The target is a bacterial protein of the ribonuclease HI family, whose members cleave the RNA in RNA–DNA hybrids. Its site comprised a helical face and a neighbouring strand.

Target sequence, possibly a single domain: MVLFCDGASRGNPGPGAYGYVLYHNEEIVFEEGQCLGTVTNNTAEYQGLIKGLASALKHGATAITVKSDSELMVRQLNGIYKVKAPHIQLLFQEAKTLLREFKSIEILHIRREQNKKADALCNQALDKF

Starting binder, a nanobody: QVQLVESGGGLVQAGGSLRLSCTASGRISSRYIMAWFRQAPGKEREFLATVLERSGSPYYMDSVKGRFTISRDKGKNTVYLQMDSLKPEDTAVYYCTALDLGFGSKLYWGQGTQVTVSS

Predicted starting complex, target first:
Amino acid sequence: MVLFCDGASRGNPGPGAYGYVLYHNEEIVFEEGQCLGTVTNNTAEYQGLIKGLASALKHGATAITVKSDSELMVRQLNGIYKVKAPHIQLLFQEAKTLLREFKSIEILHIRREQNKKADALCNQALDKF
Amino acid sequence: QVQLVESGGGLVQAGGSLRLSCTASGRISSRYIMAWFRQAPGKEREFLATVLERSGSPYYMDSVKGRFTISRDKGKNTVYLQMDSLKPEDTAVYYCTALDLGFGSKLYWGQGTQVTVSS
């Protein structure tokens, strides 16, 4: 399956949301956007990833390709950047353990223009707030 | 508001054991992560161990793996840290944390409990 995930805040910190879209064979399996309250951008990004991975496992995925426009999160997950903030350390470990449940993992940085649907889910959630 | 109350700290000789506990009370969502951190004098706060929210499985940093055991009683909103084979370098203030995965994604800290390991 392919997971597109995103997080957004209006301010950093500020009102934030996550969004994700889960695909199997180019068909949407599930999608979700939800408000998070006042959070940083990085928190919102990790929440979108965690919620998306849990959804993929619930829908029977054994292989996952994760696509995120957060270069920071992608580099942290691939072991290139160190995680120092305590709340991100906890979210990072939750994400890593979810990833280990898959038999095959790929984590890709994509441009914002390639993540429009996940971004739209974030904005739709924030607009309702 | 969430309140975290740690207990079980104290003075112990090297090679000894202590069991810390931490109970969360107040308004917290049904989904939260509890963890242990510590801060030794003059050092940065160090992440030690957590119980993962989805799986309930423990995760440990290398510095404590094999010596410390984290466990959770979800019905009591309590997390434990069993610390065995203690060393003088384990001397620190130990902090319980709870990260609420619900609205606000807020990280709560306990007041800390002192652990002192004498040689």

Numbering runs sequentially along each chain, not by an antibody scheme. The target's helical face included Q47, K51, P86, H87, L90, L91, Q93, E94, T97 and R100, and its strand ran from C35 to V39. All structures and binding effects here were computed, and none was measured. Each step made swaps in the template, the best binder up to that point.

Should L52N+S57A be adopted, the first step predicted, the target would be held more tightly. In CDR2, L52 had rested against target Q93, E94 and T97. N52 stayed against T97 and hydrogen-bonded to E94, plausibly a better partner for that acid, while position 57 made no lasting contact. Binder E53 and R54 lost backbone bonds to E94, but binder T50 reached target Q93, and the L101 backbone bonded to target Q47 and K51. This variant became the template.

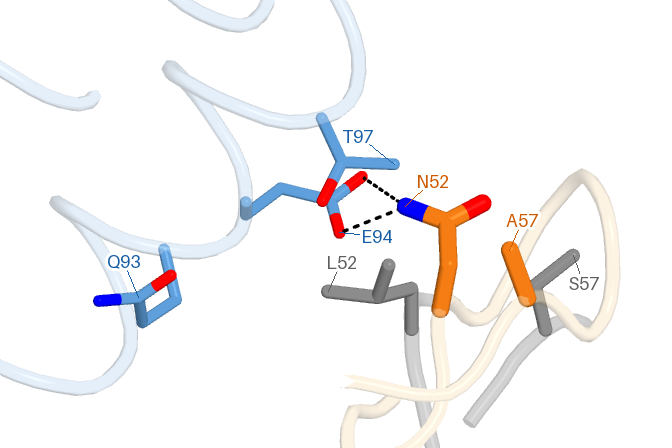
L52N+S57A near target Q93, E94 and T97, with old side chains gray, new ones orange and target residues blue. Each close-up shows one of several predicted models, with close polar atoms joined by dashes; a bond that most other predictions lack is treated as absent in the text.

For F103S+G104W, predicted binding deteriorated sharply relative to the template. In CDR3, F103 had lain across target C35, L36, G37 and F129, and G104 had bonded backbone to backbone with L36. Both replacements only grazed the strand. Serine probably covered too little surface, and tryptophan may have obstructed the close approach that glycine allowed.

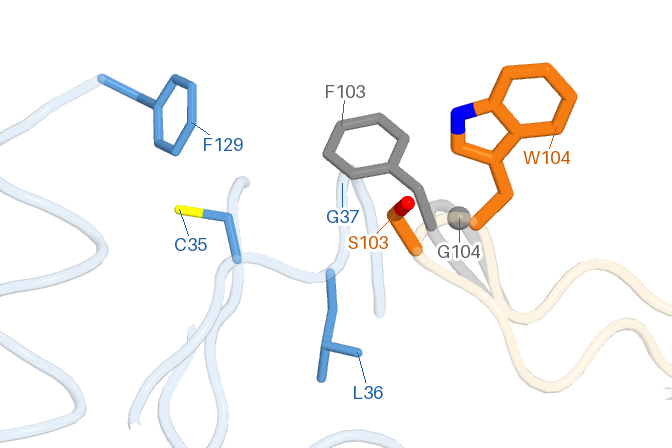
F103S+G104W near target C35, L36, G37 and F129.

Modelled binding by the P58T+Y59S variant surpassed that of the template. Y59 had leaned on target Q93, and S59 added a hydrogen bond to that contact. T58 bonded through its backbone to target R100, where proline had made no steady contact. These polar links may have outweighed the loss of binder N52's contact with target T97 and binder R54's salt bridge to target E101. Both swaps were carried forward.

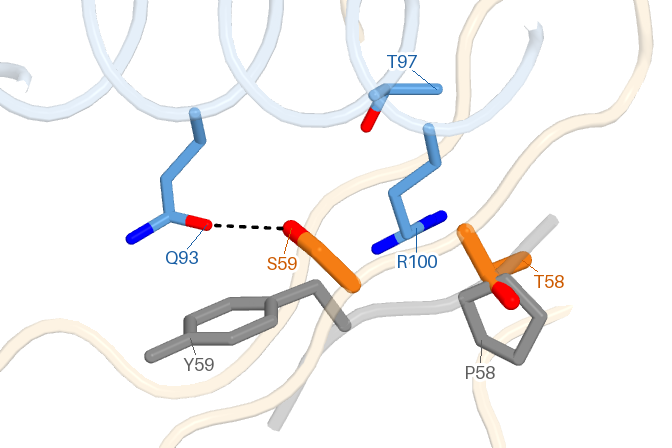
P58T+Y59S near target Q93, T97 and R100.

Next to the template, L101F+L107E was predicted to bind far worse. In CDR3, L101 had made backbone bonds to target Q47 and K51, and L107 had covered target P86 and H87. The variant could not be placed reliably, so its contacts were unknown, though a charge may have suited the proline surface poorly.

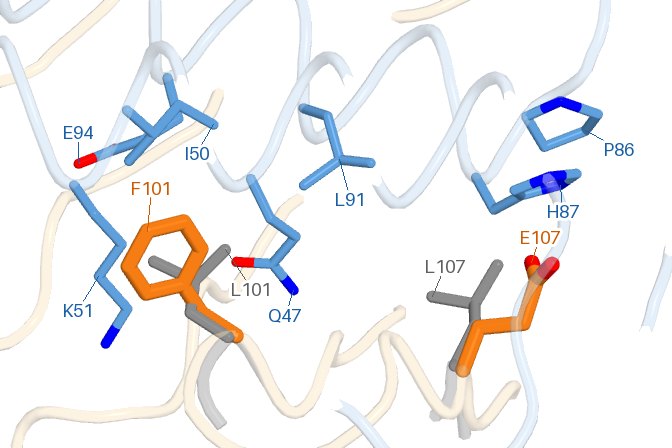
L101F+L107E near target Q47, K51, P86 and H87.

With D100S+F103L, the expected hold was much weaker. The smaller L103 met only target L36, where phenylalanine had also covered C35 and G37, again suggesting a need for a broad side chain. D100's faint contact with target Q47 also vanished, as did binder L101's bond to target K51, so either swap could have contributed.

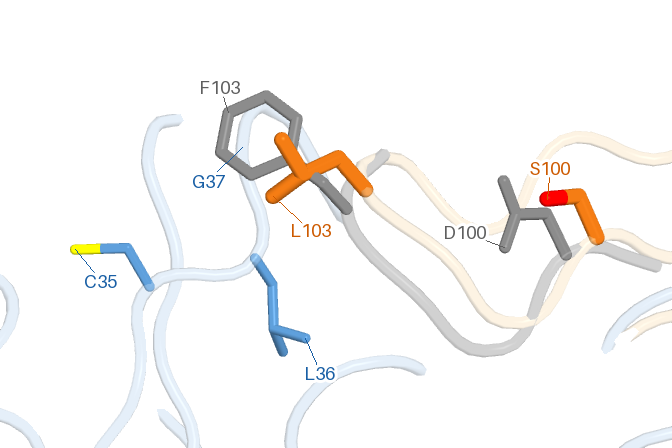
D100S+F103L near target C35, L36 and G37.

A57S+S105A lowered predicted binding. Position 57 only brushed target T97 either way. In CDR3, however, S105 had hydrogen-bonded to target Q47 and H87, whereas alanine, lacking a hydroxyl, merely skimmed target V39, T43 and Q47. Binder L99 also left H87, and L101 lost its bond to K51. The missing hydroxyl was the likelier cause.

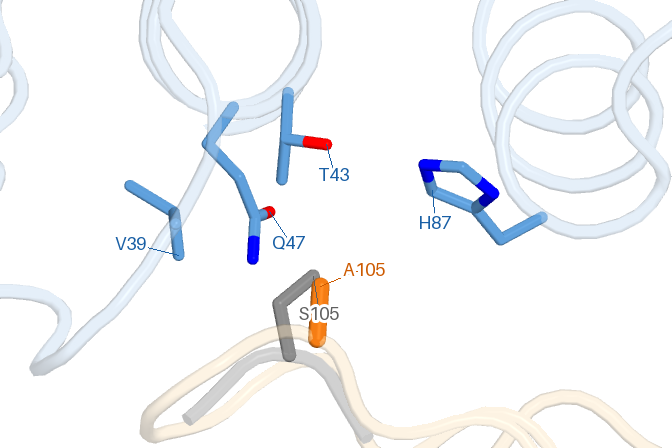
S105A near target V39, T43, Q47 and H87.

Computed binding by I33R+S105G trailed the template's by a wide margin. In CDR1, R33 turned isoleucine's contact with target E94 into a salt bridge, but G105 lost serine's bonds. The pose shifted, breaking binder T58's bond to target R100, S59's to Q93 and L101's to Q47. S59 bonded to target T97 instead, and binder K65 came near the like-charged R100. The salt bridge apparently could not compensate.

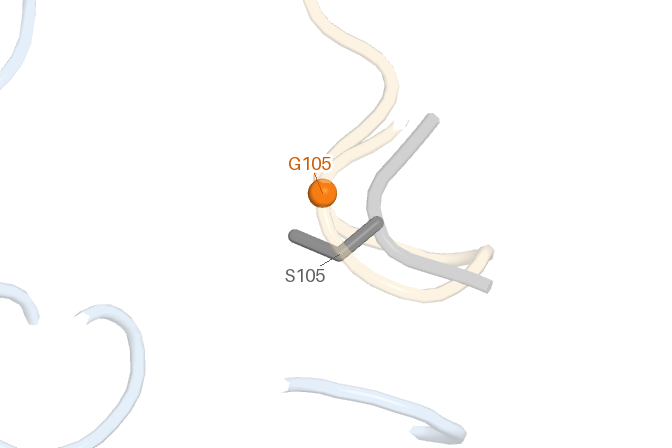
S105G, with the old binder laid onto the new pose and no target residue near enough to draw.

Compared with the template, N52T+L107R bound far worse in the model. T52 traded the bond to target E94 for contacts with target T97 and E101. R107 left target P86 and H87 to lie on L90 and pair with E94. The binder shifted and made new contacts, but its A35 and F37 lost target L90 and P86 respectively, suggesting that the new pose fitted the hydrophobic patch less well.

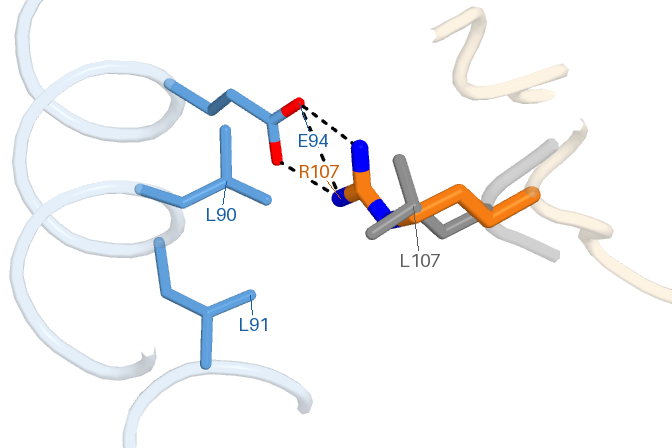
L107R near target L90, L91 and E94, with the old binder laid onto the new pose.

Were T97E+L107I adopted, the predicted grip would be much looser. The binder's own T97, in CDR3, had sat at the edge of target L90, and L107 against target P86 and H87. No dependable pose emerged. A charge near the hydrophobic patch or isoleucine's different branching might have been responsible.

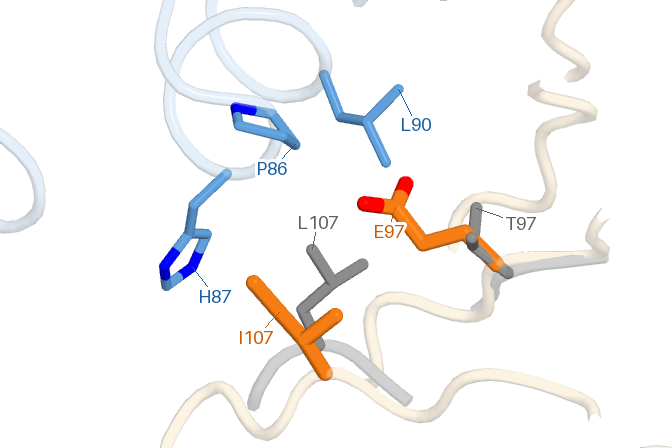
T97E+L107I near target P86, H87 and L90, with the variant laid onto the earlier pose.

For I28T+S30D, predicted binding improved. Neither CDR1 position touched the target consistently before or after, so the contacts did not explain the gain. This variant became the template.

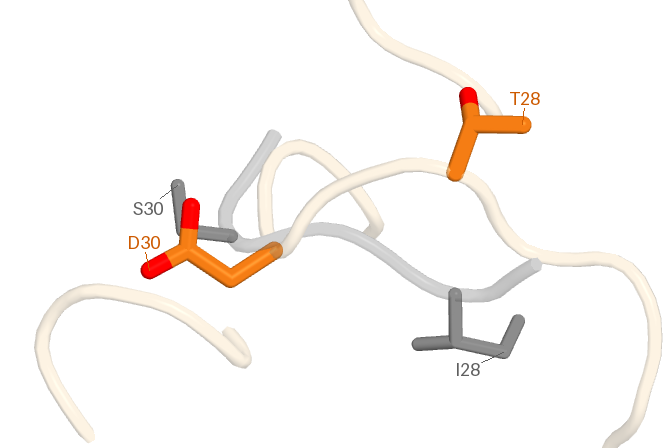
I28T+S30D, with the old binder laid onto the new pose and no target residue near enough to draw.

Modelled binding by L99V+S105R fell far short of the template's. In CDR3, L99 had nestled against target H87, L90 and L91, with S105 bonding to target Q47 and H87. The variant's placement was uncertain. Valine may have been too short for its site, or arginine too large to replace serine.

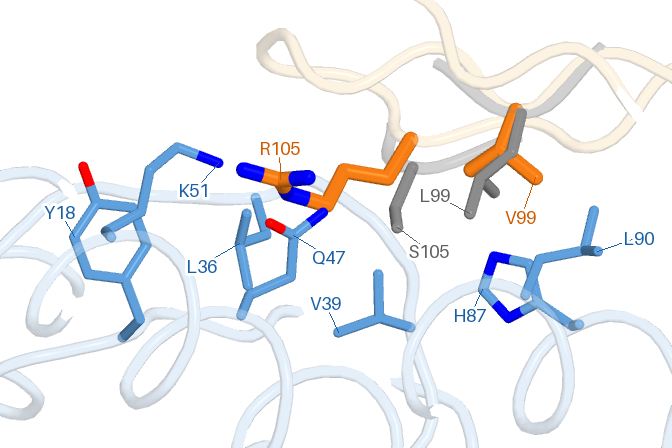
L99V+S105R near target Q47, H87 and L90, with the variant laid onto the earlier pose.

Next to the template, I33L+T50S was predicted to bind about equally well. Position 33 moved from target E94 to L90, while binder L101 picked up contact with E94. In CDR2, S50 retained little of threonine's contact with target Q93. These small changes may have balanced out, and the template was kept.

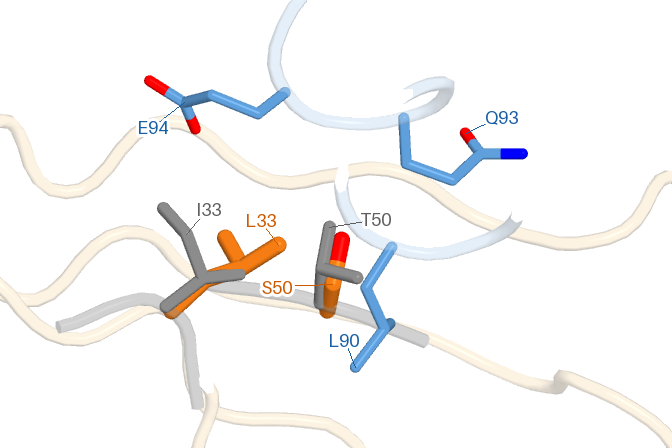
I33L+T50S near target L90, Q93 and E94.

With S105R+L107F, the target was expected to be held far more weakly. R105 stretched along target V39, T43 and Q47, bonding to Q47 but no longer to H87. F107 kept target P86 and H87 and added L90, which binder I33 also reached. However, binder F47 lost L90, L99 lost H87 and L101 lost its bond to target K51, suggesting that the extra bulk displaced neighbours.

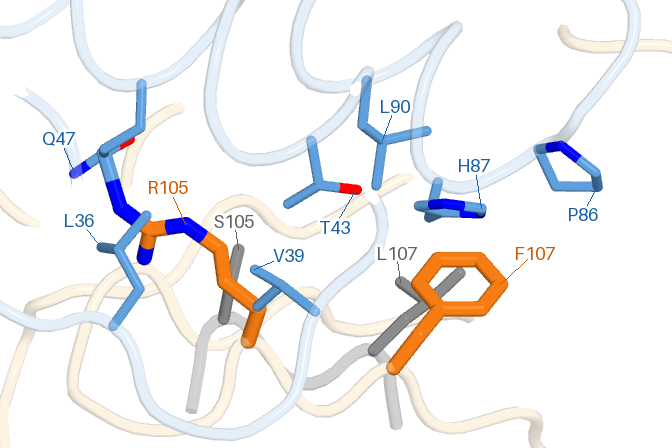
S105R+L107F near target V39, T43, Q47, P86, H87 and L90.

Under A35S+L101F, computed binding declined steeply. In CDR1, S35 still met target L90, though it put a hydroxyl against that greasy side chain. F101 kept the backbone bond to target Q47 and lay against Q47, I50, K51 and L91, but lost the bond to K51. Binder L99's contact and S105's backbone bond with target H87 also disappeared, perhaps because the ring pushed CDR3 aside.

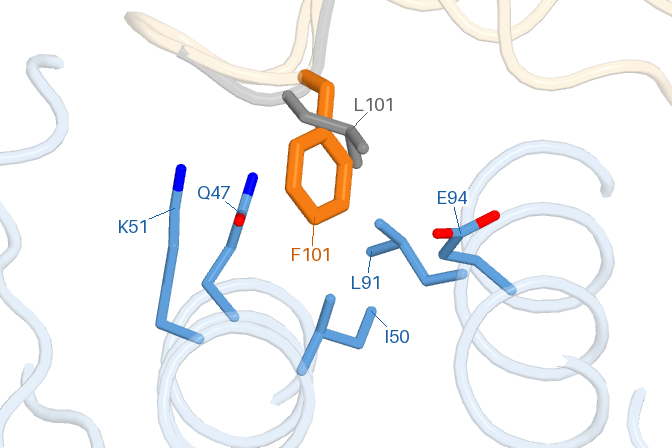
L101F near target Q47, I50, K51 and L91.

Predicted binding by L99W+S105A lagged far behind the template's. W99 kept target L91 but exchanged H87 and L90 for T43 and Q47, while A105 lost serine's bonds and only skirted target T38 and V39. Tryptophan probably did not fit where leucine had, though its effect was not isolated.

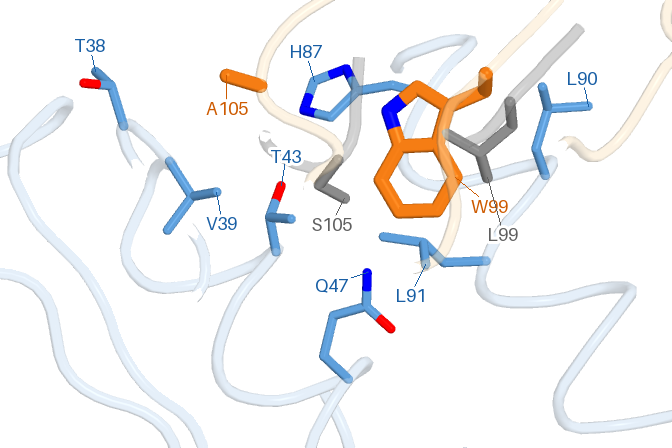
L99W+S105A near target T38, V39, T43, Q47, H87, L90 and L91.

Against the template, S59N+L101H was predicted to bind much worse. N59 kept serine's bond to target Q93 and added bonds to target T97 and R100. H101 bonded to target Q47 through both backbone and side chain and touched I50, but lost the bond to K51, while binder F103 slipped off target C35. As with phenylalanine, a ring at 101 may have unsettled CDR3 despite the added contacts.

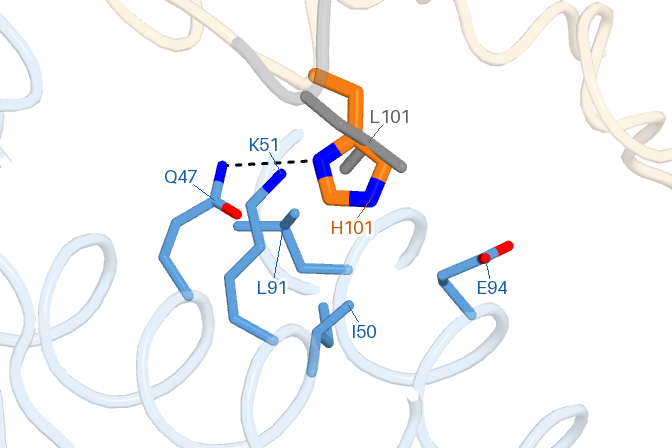
L101H near target Q47, I50, K51 and L91.

The best design overall carried I28T+S30D+L52N+S57A+P58T+Y59S. It was predicted to bind far better than the start, with a confidently modelled interface.

Final sequence: QVQLVESGGGLVQAGGSLRLSCTASGRTSDRYIMAWFRQAPGKEREFLATVNERSGATSYMDSVKGRFTISRDKGKNTVYLQMDSLKPEDTAVYYCTALDLGFGSKLYWGQGTQVTVSS

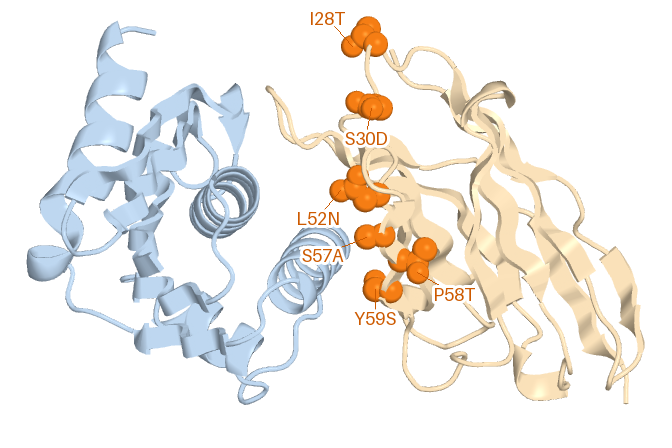
The final complex, with the target pale blue, the binder pale orange and side chains that differ from the start as orange spheres.

The predictions favored hydrophobic cover for target P86, H87, L90 and L91, supplied by binder L99 and L107 with A35 and framework F37, F47 and W109. The target's strand suited a broad aromatic at binder position 103 and glycine at 104. Small, polar S105 engaged target Q47 and H87, while leucine at 101 allowed backbone bonds to Q47 and K51. In CDR2, compact polar residues were favored, with N52, T58 and S59 bonding to target E94, R100 and Q93 respectively.

Swaps always came in pairs, so individual effects remained inferences. Still, the predictions argued against shrinking binder F103, replacing S105 or L107, resizing L99, putting a ring at 101, or gaining a salt bridge to target E94 at the cost of the pose.